Scientist: The target is restriction endonuclease subunit S from Bacillota, possibly just one domain of it.

Target sequence: MIARLEEICAINMGQSPDSSTYNEDGNGLPFFQGNADFGEIYPAVRMWCSEPTKIAREKDILISVRAPIGALNIANCECCIGRGLAALTVNEDICAQEYLWHALSGKVDELNSKGTGSTFKAINKKTL

Starting binder: MRISLDELEELLANAFEYQHEYDEEDGVTVYLVTFRDEDGRAWFALVIVDADGNAIMMDVPLN

Colleague: Every structure and binding outcome here is a computational prediction, and none comes from an assay.

Scientist: The first round is E7Q, in the binder's first helix, where the glutamate lies against target F120. What happens?

Colleague: Predicted affinity is higher, so E7Q is carried forward. Glutamine keeps the F120 contact, and a neutral amide may sit more comfortably than a negative charge beside that aromatic ring.

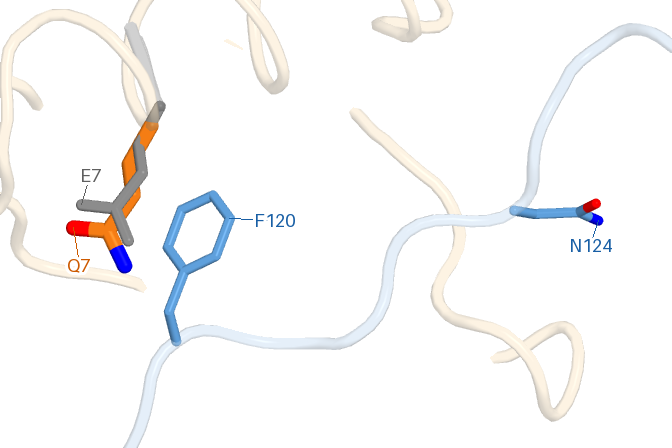
E7Q near target F120 and N124, with the old side chain gray, the new one orange and target residues blue. These views use one predicted model apiece and draw its polar contacts as dashes; some don't hold up in repeat predictions, and the text doesn't count them.

Scientist: What about F44A/M57L? Binder F44, in strand 3, meets target L5, C9 and L100, and M57, in strand 4, meets target F120.

Colleague: Predicted binding is much weaker than for the best design so far. Leucine still reaches F120, but alanine makes no lasting contact. Removing the ring probably leaves a hydrophobic hollow unfilled, though either mutation could contribute.

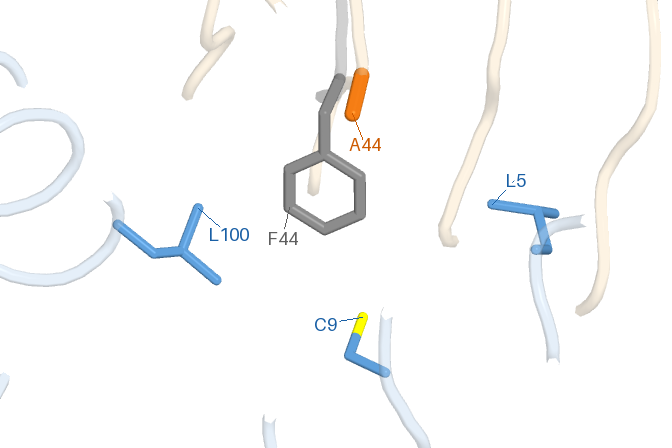
F44A with target L5, C9 and L100.

Scientist: Binder L32, in strand 2, nestles against target L5, I11 and L88. How does L32Y fare?

Colleague: It is far less likely to bind, by the model. Tyrosine keeps L5 and I11 but trades L88 for C9, and binder E38 loses its backbone hydrogen bond to target A122. The bulkier, polar-tipped ring may fit this greasy patch poorly.

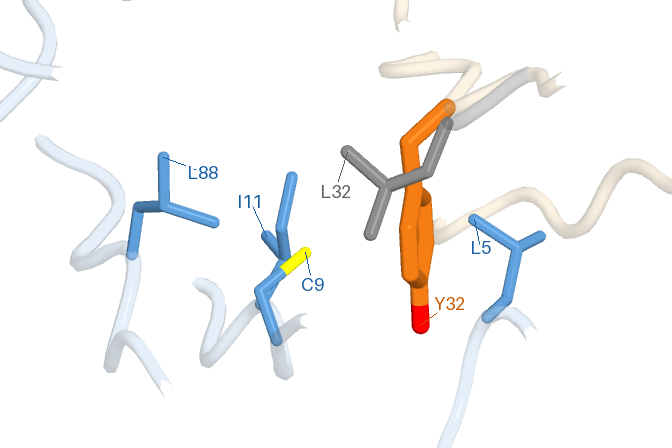
L32Y with target L5, C9, I11 and L88.

Scientist: And E21S/R36Q? Binder E21, in strand 1, touches target M13. R36, in strand 2, rests on target I2 and shares a backbone hydrogen bond with target N124.

Colleague: The pair is computed to be strongly unfavorable. Serine still meets M13, but glutamine only grazes I2, and the backbone bonds to target N124 and A122 disappear. Loosening along that target loop may be the cost, but I can't assign it to one mutation.

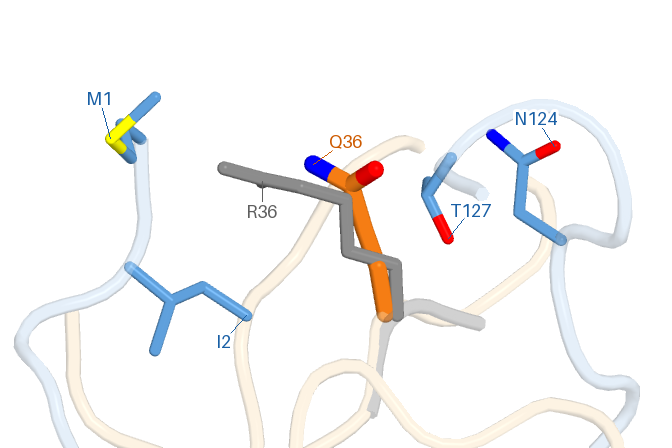
R36Q with target M1, I2, N124 and T127.

Scientist: Then take R36S alone, replacing the same arginine on target I2.

Colleague: Predicted affinity is lower. The backbone bond to N124 survives, but the I2 contact goes, and binder T34 leaves target L5. Arginine's long carbon stem seems to supply packing that serine can't.

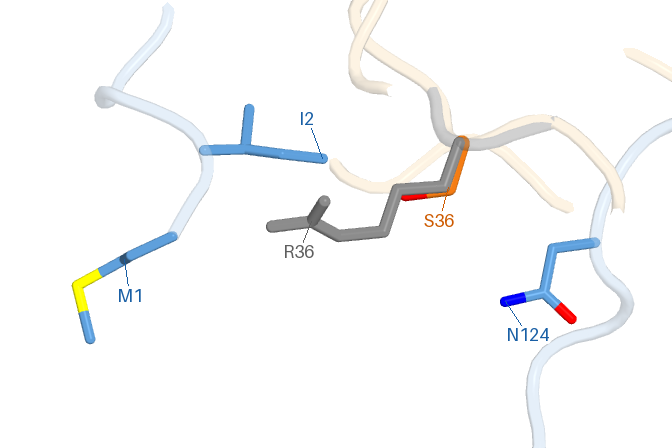
R36S with target M1, I2 and N124.

Scientist: Binder E17, in strand 1, touches target R4 and L5, forming a salt bridge with R4 and a hydrogen bond to the L5 backbone. What does E17L do?

Colleague: It is expected to hurt. The binder shifts, putting leucine against target E6 and E7, while contacts with target I2 and I123 are lost elsewhere. Leucine can make neither polar bond, and those probably help hold the binder in register.

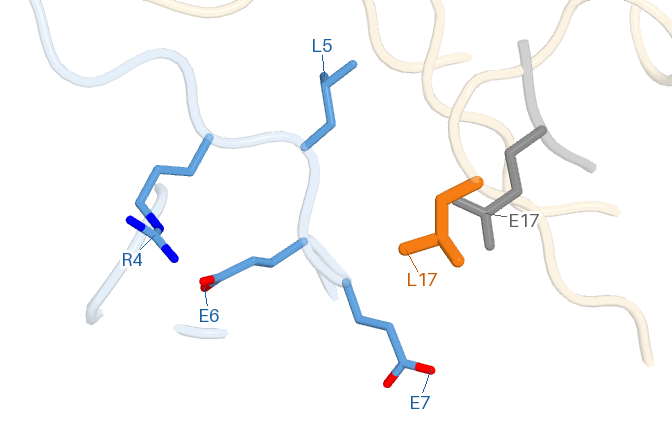
E17L with target R4, L5, E6 and E7.

Scientist: How about T34R? That strand 2 threonine sits against target I2 and L5.

Colleague: Predicted binding is much weaker. Arginine reaches instead to target I8 and hydrogen-bonds to the backbone of target E6, while binder F16 and F35 lose target I2 and K121, respectively. The spot seems to suit a compact side chain more than a long, charged one.

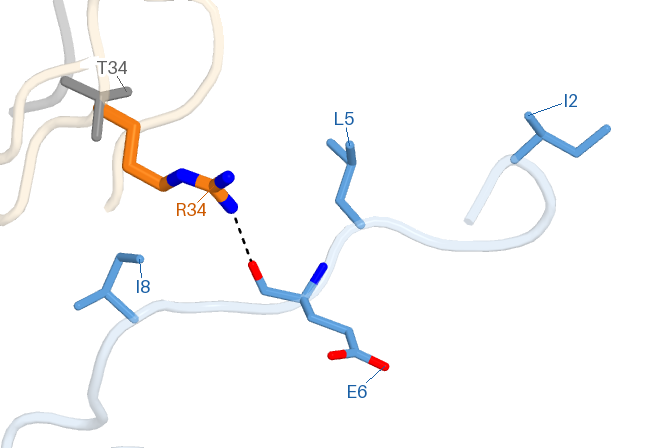
T34R with target I2, L5, E6 and I8.

Scientist: Next is F16S/W43Y. Binder F16, in strand 1, covers target I2, and W43, in strand 3, leans on target K121.

Colleague: That variant is less likely to bind, by the model. Tyrosine keeps K121, but serine hardly reaches I2, and binder R36 loses its backbone bond to target N124. Less hydrophobic cover for I2 is a plausible cause, though F16S isn't isolated.

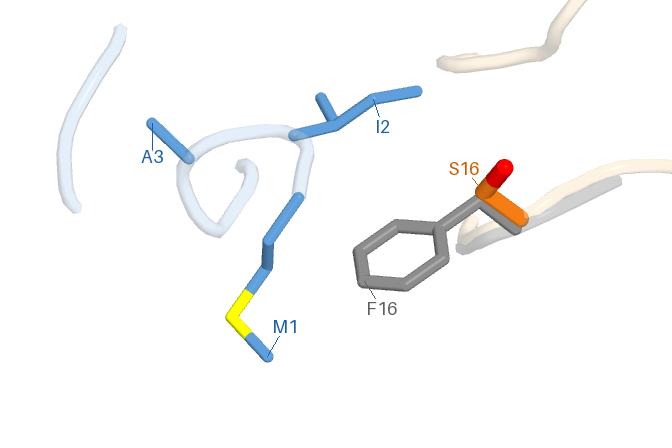
F16S with target M1, I2 and A3.

Scientist: What of E38M/A42V? Binder E38, in a loop, touches target A122 and bonds to it backbone to backbone. A42, in strand 3, touches target I2.

Colleague: The combination is computed to be unfavorable. Methionine has no stable partner, and although valine keeps I2, binder T34 loses target I2 and L5. The loop may have moved, or valine may crowd its neighbors, and the pair can't tell us which.

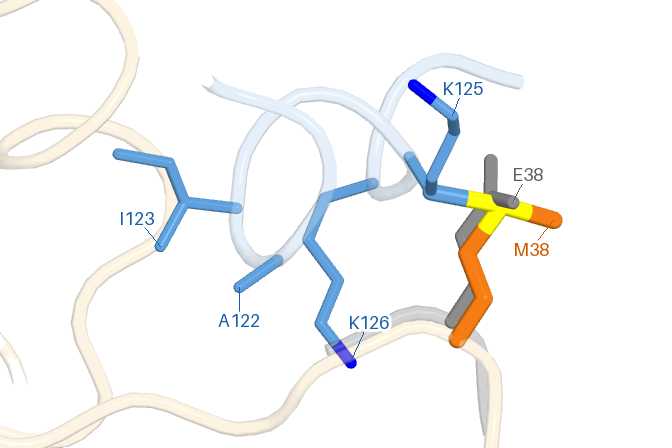
E38M with target A122, I123, K125 and K126.

Scientist: And E21R/F35L? Binder E21 touches target M13, while F35, in strand 2, lies against target K121 and I123.

Colleague: Predicted affinity is lower. Arginine keeps M13 and adds target I11, but leucine leaves both of the ring's partners and merely brushes target I2 and T127. The backbone bonds to target A122 and N124 also go. The ring may steady that loop, though the charge reversal at 21 could matter too.

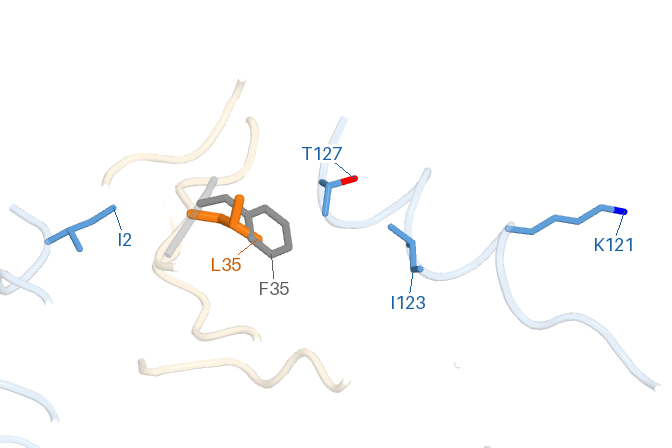
F35L with target I2, K121, I123 and T127.

Scientist: Now D26L/M58L. Binder D26, in a loop, forms a salt bridge with target R66, and M58, in strand 4, contacts target K107.

Colleague: Predicted binding is stronger, and this becomes the best design so far, keeping both mutations alongside E7Q. L26 lies against target R66 and R83, L58 reaches target V108 as well as K107, and binder D23 gains target R83. Arginine and lysine have nonpolar stems, so the added packing may outweigh the lost salt bridge. Neither mutation can take the credit alone.

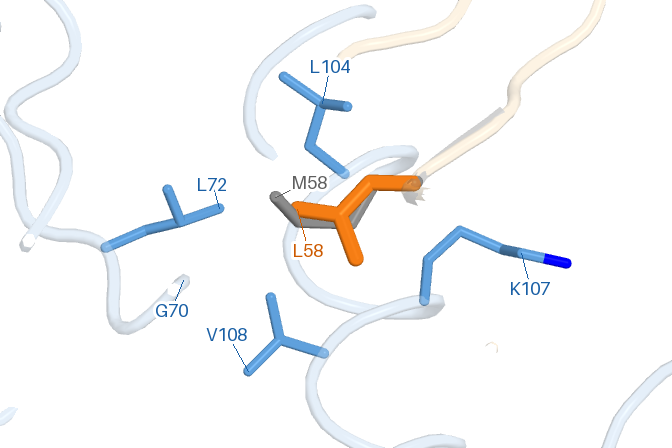
M58L with target G70, L72, L104, K107 and V108.

Scientist: Binder Y18, in strand 1, only skims target L5. What does Y18R give?

Colleague: It is expected to hurt. Arginine skims L5 just as lightly, so its own contacts don't explain the result. The effect may be indirect, since binder T34 loses L5 and binder D59 loses its salt bridge to target K121.

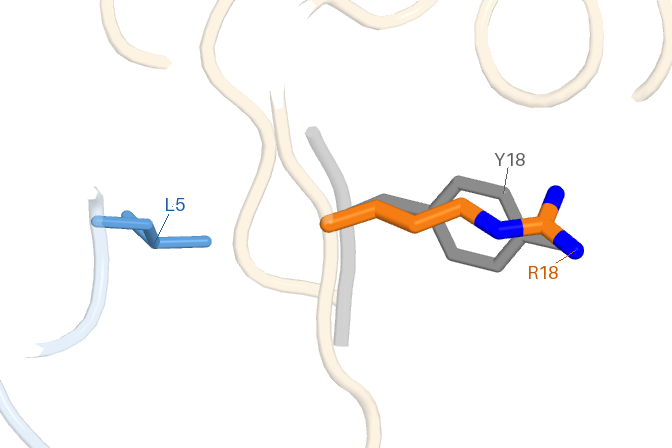
Y18R with target L5.

Scientist: Consider V30R/L32N, both in strand 2. Binder V30 touches target M13, and L32 meets target L5, I11 and L88.

Colleague: The design is far less likely to bind, by the model. No reliable bound arrangement emerges, so I can't describe new contacts. Putting charged and polar groups against a hydrophobic surface is the likely problem, with the blame unresolved between them.

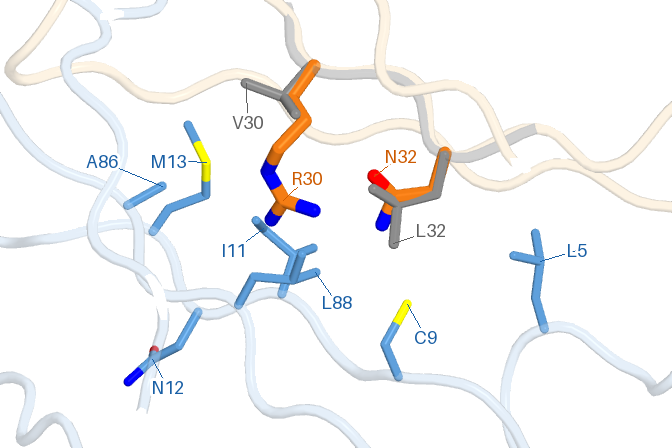
V30R/L32N laid onto the earlier design's pose, with target L5, C9, I11, N12, M13, A86 and L88.

Scientist: What about E21T by itself, at the binder glutamate beside target M13?

Colleague: Predicted affinity is about the same, so it isn't adopted. Threonine keeps M13, while binder Q19 loses target L5. The negative charge at 21 appears dispensable.

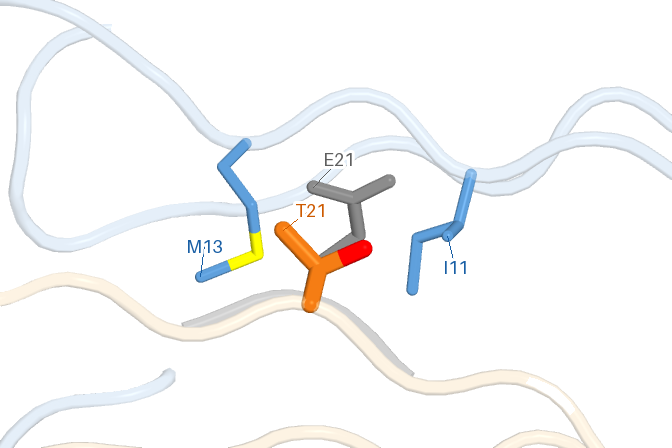
E21T with target I11 and M13.

Scientist: Binder I48, in strand 3, rests on target I69. How does I48K do?

Colleague: It is computed to be highly unfavorable, and the binder has no dependable placement on the target. Presumably lysine exchanges a snug hydrophobic contact for a charge that is costly to bury.

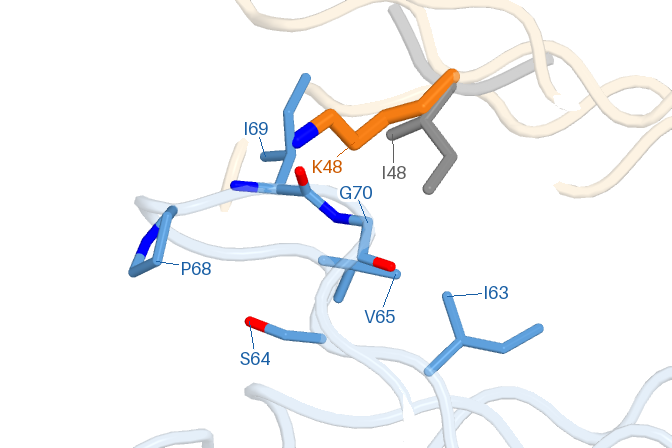
I48K laid onto the earlier design's pose, with target I63, S64, V65, P68, I69 and G70.

Scientist: And D37N? That strand 2 aspartate lightly brushes target A122, I123 and N124.

Colleague: Predicted binding is essentially unchanged, so the aspartate stays. Asparagine makes no persistent contact. Binder F35 loses target K121 and I123, and E17 its packing on target R4, while E21 gains target I11. Position 37 seems peripheral, and the result cautions against blaming earlier setbacks on F35's lost contacts alone.

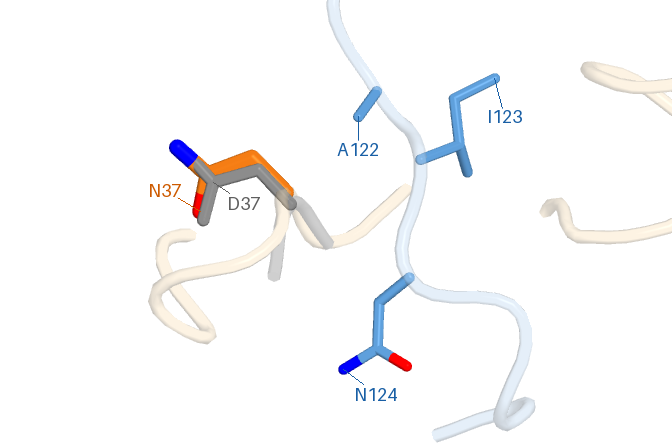
D37N with target A122, I123 and N124.

Scientist: Which design comes out best overall?

Colleague: The one carrying E7Q/D26L/M58L. Its predicted binding is much stronger than the starting binder's, and its interface is modelled with confidence.

Final binder: MRISLDQLEELLANAFEYQHEYDEELGVTVYLVTFRDEDGRAWFALVIVDADGNAIMLDVPLN

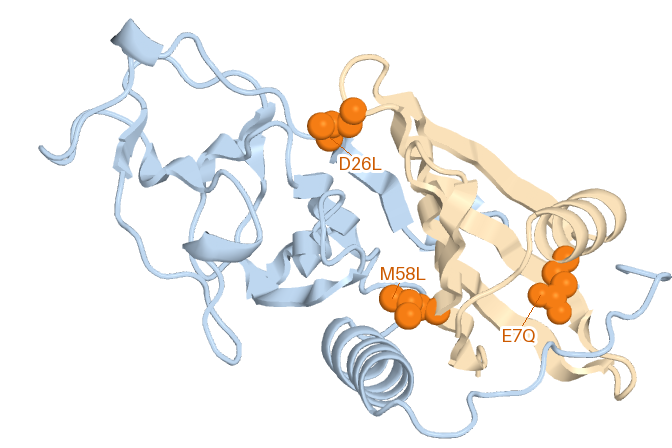
The whole final complex, with the target pale blue, the binder pale orange and side chains that differ from the start as orange spheres.

Scientist: So what does this target want from a binder?

Colleague: The predictions favor a largely hydrophobic sheet face, with binder L32 on target L5, I11 and L88, and binder I48 on target I69. They also favor compact T34 and long-stemmed R36 by target I2, binder E17 for its polar bonds near target R4 and L5, and neutral Q7 beside target F120. Evidence from paired mutations, which is less certain, supports aromatic binder residues at 16 and 44, and leucines at 26 and 58 against target R66, R83, K107 and V108. Binder positions 21 and 37 tolerate threonine and asparagine, respectively.

The predictions argue against charge at binder positions 34 and 48, a bulky ring or small polar group at 32, shortening R36, or making 17 nonpolar. Even a residue with little direct contact, such as binder Y18, can be costly to replace.